The target is a polymer-forming cytoskeletal protein from Pseudomonas, and the sequence used here may represent one domain of it. Its binding site lies mostly on β-strands and their adjoining loops, where rows of glycine, serine, glutamine and asparagine are joined by segments from both ends of the chain.

Target sequence: MASYDIIDGVRVPGLTLTKNQVLHGTHRGSITVSGCSLVIRGTLQGSLSVENGGEVLIEGTQQGSTNVSGSSTVEISGKCQGSTNIGADSQVIIQPTGRLQGSMNNYGKLIIRGVFGGAYNGSGHTAVEGAGYIKEPRVENGVHYYEW

The starting design is a minibinder of 94 residues: MKVEIDLDNPISIFKDGDTKLIEAFFTVTTDKGEFNGAIIIGDDRVDVNIFKEAPDVTLTDSEKEEAIELAIKKAREIFPDEVPEGGYSYSVNQ

Computed backbone of the complex, before any changes:
Amino acid sequence: MASYDIIDGVRVPGLTLTKNQVLHGTHRGSITVSGCSLVIRGTLQGSLSVENGGEVLIEGTQQGSTNVSGSSTVEISGKCQGSTNIGADSQVIIQPTGRLQGSMNNYGKLIIRGVFGGAYNGSGHTAVEGAGYIKEPRVENGVHYYEW
Amino acid sequence: MKVEIDLDNPISIFKDGDTKLIEAFFTVTTDKGEFNGAIIIGDDRVDVNIFKEAPDVTLTDSEKEEAIELAIKKAREIFPDEVPEGGYSYSVNQ
């Protein structure tokens, strides 16, 4: 699965990580985490793909889509703003401080200890634990409004 | 190639303080079939995600670029004052 970005009219290939890393600042561009771990303490402005047993902890902000496959795990203690796709053998855990804002396509496992708000699709397992909850939208003229 | 906003799925608006995001779903019709996707419009970026529909059917890089451009164009037609100019980041996941 190839990711890329168009920044100022220029196609920029995504970055693939195969060694453990911590992201401190703002990264403009897509990142693939393959078979290693990434801690996002800053902000990722691009897609995040986690594969091949990868492990990502989002303590800061993810601003883009998140795709989790290949027996991989994403934990969210910060904020995710974008669509999320969980493969059949993979999981996402929204920890108590975590907020996931955007659509969810879950074919694996979603654990909600924090807050999820957005459209939900998929046949995967979802569990709400502790003080976690699923935010309901206000619906007006068919448009779904999620206020945080 | 043809891109249409999927009005059978809800358009969602997320407000978090002064930040606003708009999410819409779209379909891409190609000679290879139909693909689903989502576009999220933020203050200074747009995220386009095209979903994998089947293991054996994928878009080429050129087809992905065309689909992204058409999705953004369609979004501007529907949300003319919401889609930001310049400095865009686009993510394609398939």

Nothing here has been tested at the bench, and all structures and effects on binding are computational predictions. At the outset, binder residues Ile11, Ile13 and Lys15 pair backbone to backbone with the target's His144, Tyr146 and Trp148. The binder's Asp16 forms salt bridges with target Lys79 and Arg99, while its strands 3 to 5 lie across the glycine- and serine-rich surface. Each round modifies the best design so far, called the parent sequence, and substitutions always refer to the binder.

The first round makes S91T in strand 6, and predicted binding is essentially unchanged. Ser91 only grazes the target's Ser47 and Ser65, whereas threonine rests against Ser47 and hydrogen-bonds to target Asp5. The position appears to accept an extra methyl group beside its hydroxyl without profiting from it, and the starting design remains the parent sequence.

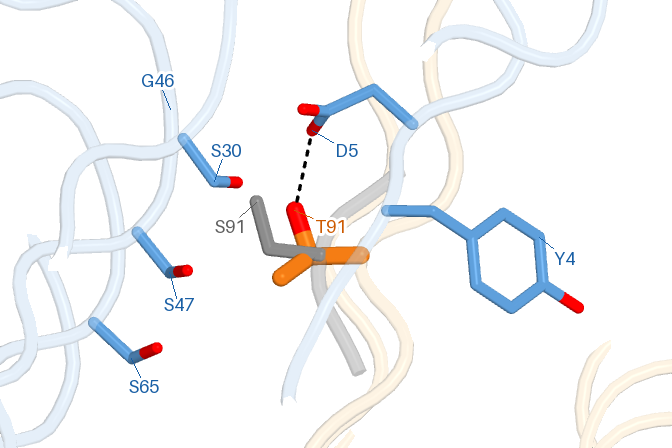
S91T, with the old side chain in gray, the new one in orange and target residues, including Asp5, Ser47 and Ser65, in blue. In every panel, a dashed line is a polar contact in that particular model; the description keeps to bonds found in a majority of the models.

Pairing I11L in a loop with I13L in the adjoining strand 2 is expected to make little difference. Both positions keep their backbone hydrogen bonds, while contact with target Val143 passes from residue 13 to residue 11, and binder Asn49 loses its packing against target Ser65. Exchanging one aliphatic isomer for another plausibly matters little where the main chain does the pairing. Neither leucine is retained.

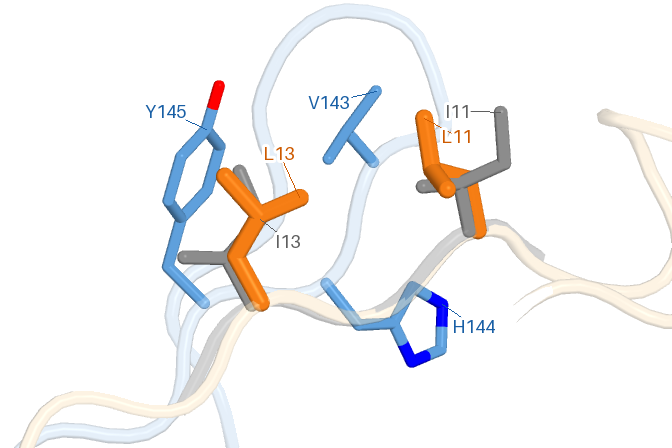
I11L and I13L beside the target's Val143, His144 and Tyr145.

K64E, in helix 1, leaves predicted binding about where it was. The lysine has no persistent partner, and the glutamate lies against target Met1. A contact with the very end of a chain, which is often mobile, may be worth little, and Lys64 stays.

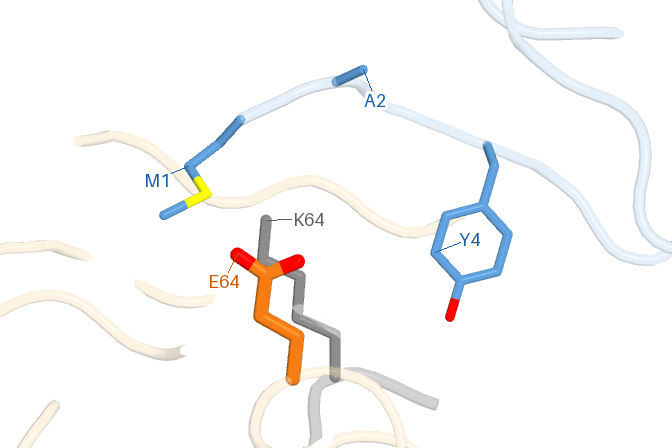
K64E with target residues Met1, Ala2 and Tyr4.

With I11H, the design is predicted to bind more weakly. Histidine preserves the loop's backbone bond to target His144 and adds packing against Val143, just as leucine did, so the contacts do not explain the decline. The position may prefer an aliphatic group to a polar ring, and the substitution is discarded.

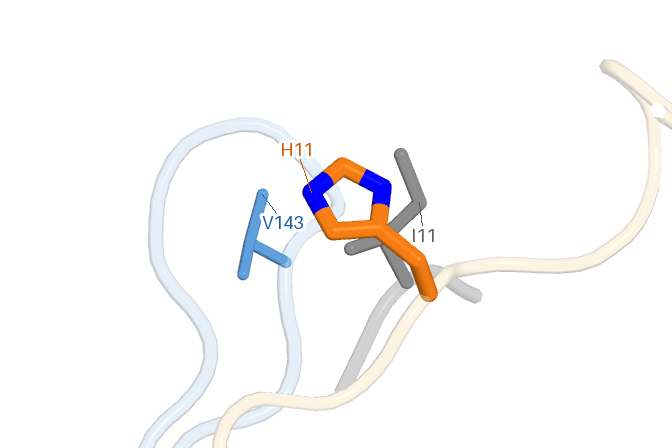
I11H next to the target's Val143.

The next substitution, I40N in strand 4, is predicted to boost binding. Isoleucine packs against target Gly82, while asparagine only brushes Gly82 and Ser83, so no added contact accounts for the gain. Because glycine leaves the polar backbone exposed, an amide may suit this patch better than a branched hydrocarbon. Asn40 enters the parent sequence.

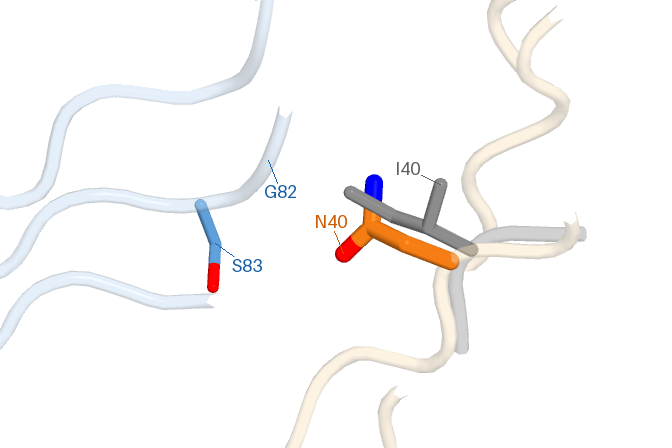
I40N facing Gly82 and Ser83 of the target.

N93S, in the binder's C-terminal loop, is expected neither to help nor to hurt. Packing against target Asn67 gives way to a hydrogen bond with that residue and contact with target Asn85, while binder Ile68 loses touch with target Tyr4. Either small polar side chain seems adequate beside these asparagines, and Asn93 is kept.

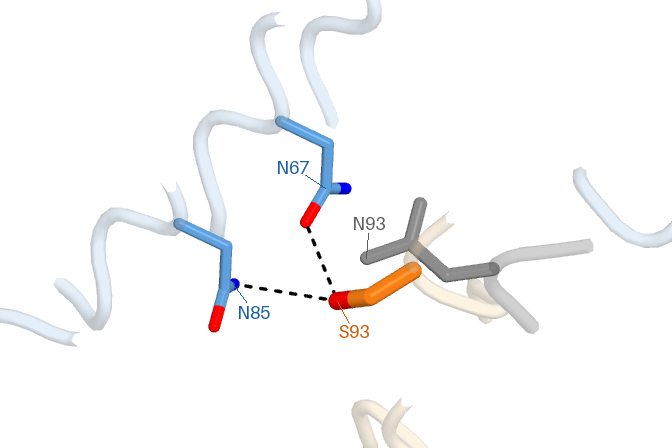
N93S near the target's Asn67 and Asn85.

Combining R45L in strand 5 with I68F in helix 1 gives a design that is expected to be a stronger binder. Leucine keeps the arginine's packing against target Gln45 but gives up its hydrogen bond to that residue's backbone. Phe68 touches target Ala2, where isoleucine touched Tyr4. Elsewhere, binder Thr19 and Asn49 gain hydrogen bonds to target Gln81 and Asn85, respectively, and binder Gly86 pairs with the backbone of target Asp8. These scattered gains suggest a broader resettling of the interface, although the two substitutions' contributions cannot be separated. Both are carried forward.

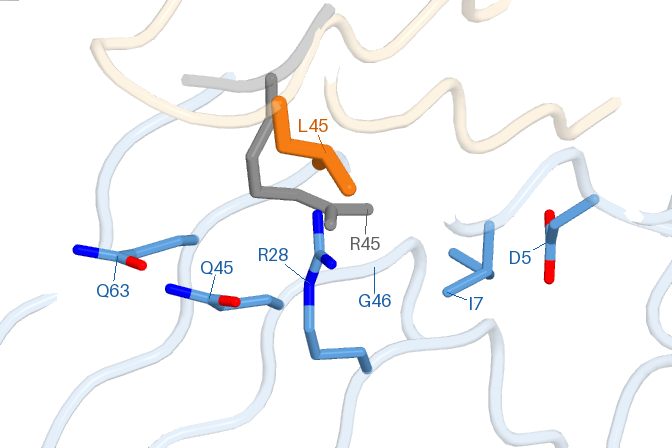
R45L among target residues including Arg28, Gln45 and Gln63.

The loop substitution G42F has no appreciable effect on predicted binding. Glycine makes no lasting contact, whereas phenylalanine lies against the target's Gln63, Gly64 and Gln81, and other binder residues gain contacts with target Lys79 and Ser83. However, binder Phe68 and Tyr90 lose their packing against target Ala2 and Ile6. The gains and losses may cancel, and the parent sequence stands.

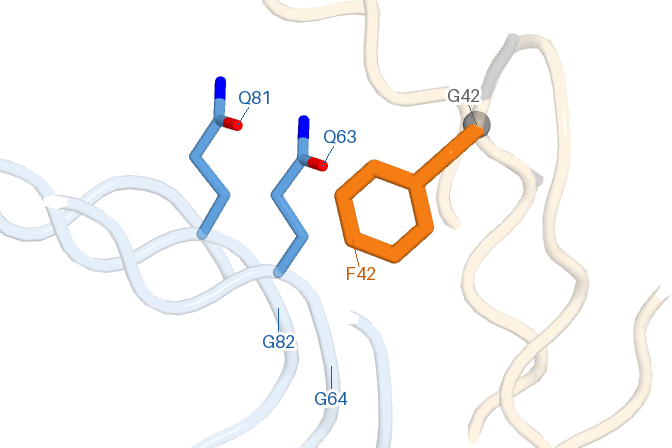
G42F with the target's Gln63, Gly64, Gln81 and Gly82.

Returning to strand 6, S91E is expected to hurt binding. In the current parent sequence, Ser91 hydrogen-bonds to target Ser65 and Asn67; the longer glutamate reaches target Ser3, Ser47 and Ser49 instead. Binder Ser89 gains hydrogen bonds, but those from Asn49 to target Asn85 and from Gly86 to target Asp8 disappear. Since threonine was tolerated, the added length or charge probably disturbs the fit. Serine is retained.

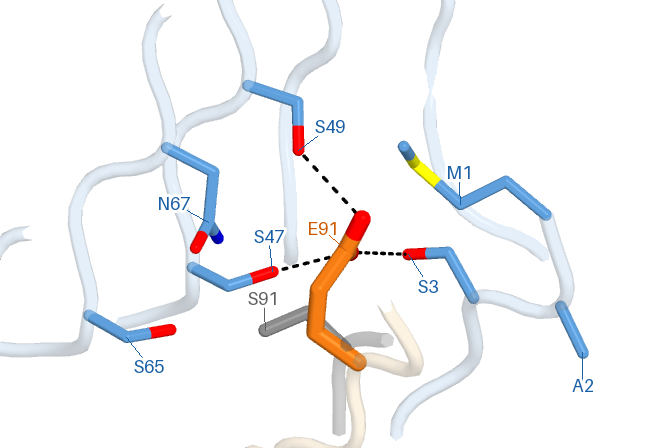
S91E amid target residues including Ser3, Ser47, Ser49, Ser65 and Asn67.

A variant carrying both N49S in strand 5 and N93S is predicted to bind worse. Asn49 packs against target Ser65 and hydrogen-bonds to Asn67, Ser83 and Asn85, a network that the shorter serine fails to maintain. Residue 93 still touches target Asn85, while binder Phe68 and Tyr90 lose contacts near the target's N-terminus. N93S alone was neutral in an earlier parent sequence, which makes N49S the likelier cause. Both asparagines stay.

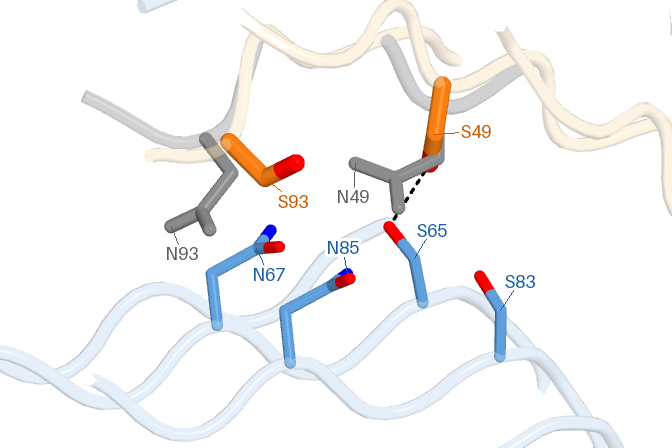
N49S and N93S opposite the target's Ser65, Asn67, Ser83 and Asn85.

Introducing G87Y in strand 6 yields much the same predicted binding. Glycine scarcely reaches target Ile6 and Arg28, whereas tyrosine packs against Asp5, Ile7, Arg28 and Gln45 and hydrogen-bonds to the backbone of Gly29 and Gln45. Binder Ser89 also gains hydrogen bonds, but Thr19 and Asn49 lose theirs to target Gln81 and Ser83. The larger footprint brings no net advantage, and tyrosine is not adopted.

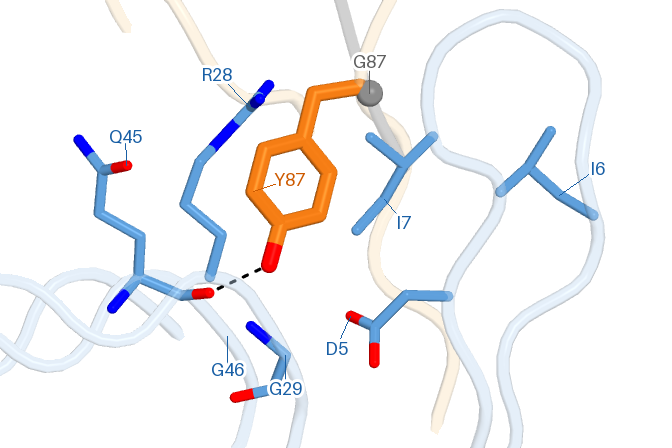
G87Y with target residues including Asp5, Ile7, Arg28, Gly29 and Gln45.

N40L, in strand 4, is predicted to diminish binding. Both side chains pack against target Gly82, so the contact changes lie elsewhere: the binder gains contacts with target Gln63 and Ser83 but loses hydrogen bonds to Gln81 and Asn85 and packing against Gln101. Taken with the earlier isoleucine, this suggests that the patch is poorly suited to aliphatic side chains. Asn40 remains.

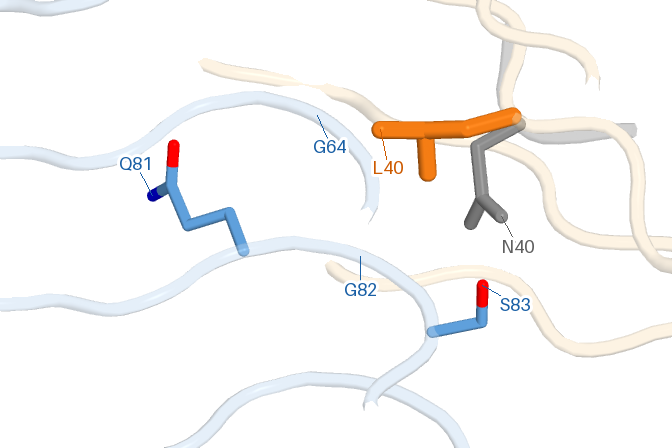
N40L beside the target's Gly64, Gln81, Gly82 and Ser83.

At the same position, N40D produces what is expected to be a weaker binder. Aspartate keeps the contact with target Gly82 and even adds a hydrogen bond to the backbone of Ser83, but the binder's bonds to target Asn85 and Asp8 are lost. Aspartate is nearly the same shape as asparagine, so the cost of partly burying a charge is a plausible explanation. The parent sequence keeps the neutral amide.

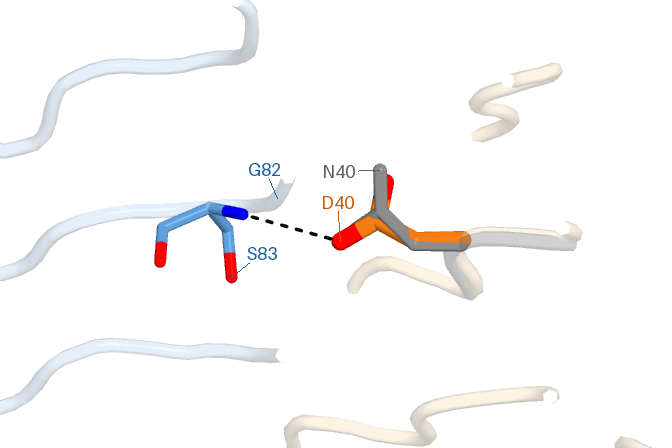
N40D alongside target Gly82 and Ser83.

With G87F in strand 6, the design is predicted to bind more tightly. Where glycine offered almost no contact, the ring lies against the target's Asp5, Ile7, Arg28 and Gln45. Binder Asp61, Lys64 and Glu65 also gain contact with target Met1, although hydrogen bonds to target Gln81 and Ser83 and packing against Ala2 are lost. Tyrosine covered the same residues without benefit, so ring packing is an incomplete explanation; perhaps its hydroxyl carries a desolvation cost or seats the binder differently. Phe87 joins the parent sequence.

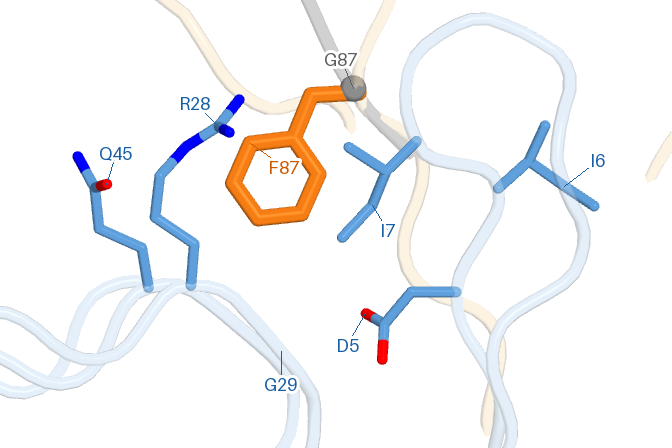
G87F among target residues including Asp5, Ile7, Arg28 and Gln45.

The following round combines P10Y in a loop with I13W in strand 2, and predicted binding holds steady. Tyrosine touches target His144 as proline did, and tryptophan reproduces isoleucine's backbone bonds and its packing against target Val143 and Tyr145. The larger side chains find no new partners, and neither is kept.

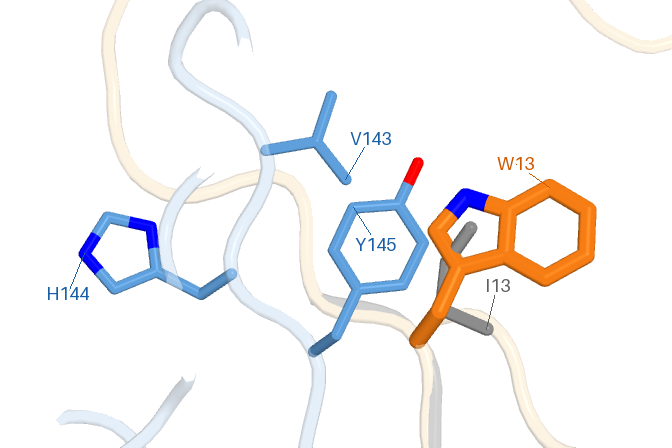
I13W against the target's Val143, His144 and Tyr145.

Together, I13E in strand 2 and F87N in strand 6 are expected to leave binding about the same. Glutamate retains the backbone pairing and contact with target Tyr145 but loses Val143. Asn87 trades the ring's packing for hydrogen bonds to target Arg28 and the backbone of Asp8, and binder Gly86 and Tyr90 gain backbone hydrogen bonds. Polar contacts may compensate for the lost packing, though either substitution could be masking the other's effect. The parent sequence is unchanged.

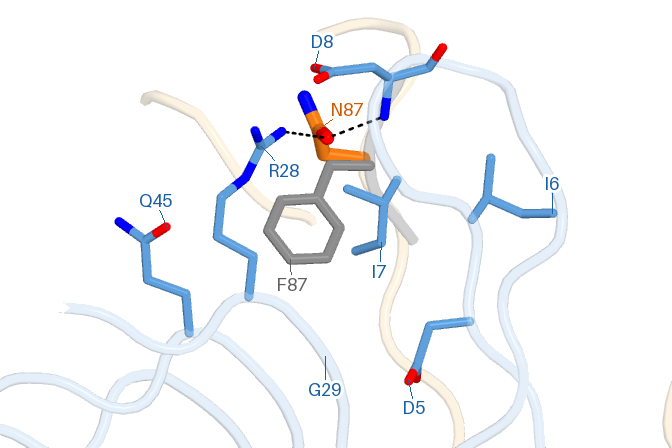
F87N with target residues including Ile7, Asp8, Arg28 and Gln45.

K15F in strand 2 and D47H in strand 5 jointly give a design that is predicted to bind worse. Phe15 keeps the lysine's backbone pairing and adds packing against target Tyr145 and Glu147. His47 gives up the aspartate's hydrogen bonds to target Ser65 and turns toward Gly46 and Gln63, while binder Asn40 and Asn49 lose contacts with target Gly82 and Asn67. Disruption of this polar cluster is a reasonable inference, but neither substitution is tested alone. Both are dropped.

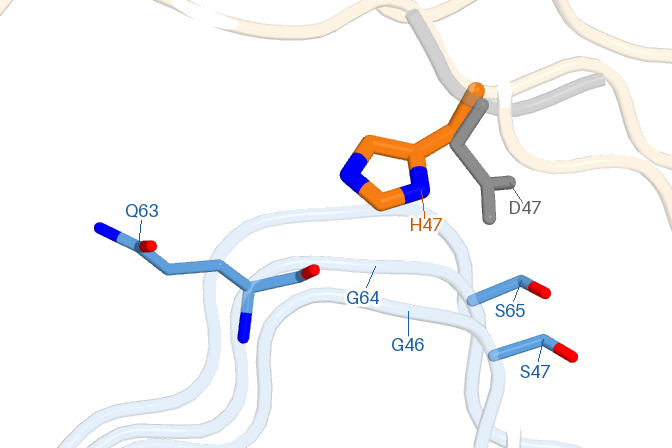
D47H near the target's Gly46, Gln63, Gly64 and Ser65.

The best design overall is therefore the one obtained with G87F, which also carries I40N, R45L and I68F. It is predicted to bind far better than the starting design, and its interface is modelled with confidence.

Final sequence: MKVEIDLDNPISIFKDGDTKLIEAFFTVTTDKGEFNGAINIGDDLVDVNIFKEAPDVTLTDSEKEEAFELAIKKAREIFPDEVPEGFYSYSVNQ

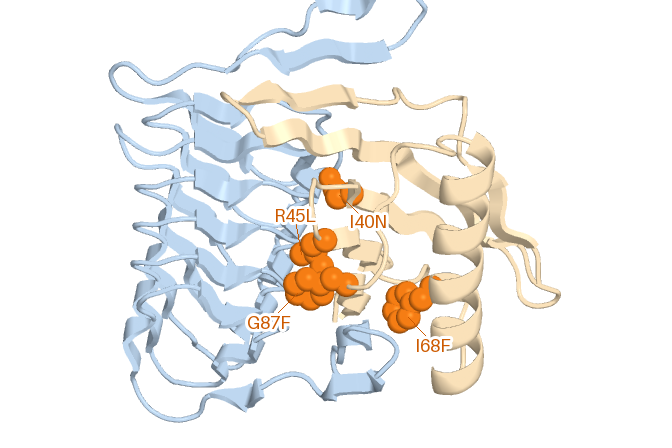
The final complex, with the target in pale blue, the binder in pale orange and the side chains that differ from the start as orange spheres.

The predictions favor a binder that pairs its backbone with both ends of the target. Binder residues 11, 13 and 15 engage target His144, Tyr146 and Trp148, while binder residues 86, 88 and 90 engage target Asp8, Ile6 and Tyr4. Position 13 accepts varied side chains in the combinations tried, whereas position 11 does better with an aliphatic residue than with histidine. Binder Phe14 and Phe25 cover small target residues such as Gly102, Gly118 and Ala119, Glu23 bonds to target Ser103, and Asp16 meets target Lys79 and Arg99. These contacts are present in both the starting and final designs, though none is probed by substitution.

Across the central glycine- and serine-rich surface, the predictions favor compact polar side chains on the binder: a neutral amide at 40, a small hydroxyl at 91 and, on the evidence of paired substitutions, asparagine at 49 and aspartate at 47. Hydrophobic residues are favored toward the target's N-terminal segment, with phenylalanine at 87 and the combination of Leu45 and Phe68. The changes to avoid are aliphatic or acidic residues at 40, glutamate at 91 and, probably, replacements that break the hydrogen bonds made by 47 and 49. Extra contacts alone are a poor guide, since several larger side chains touch more of the target without improving predicted binding.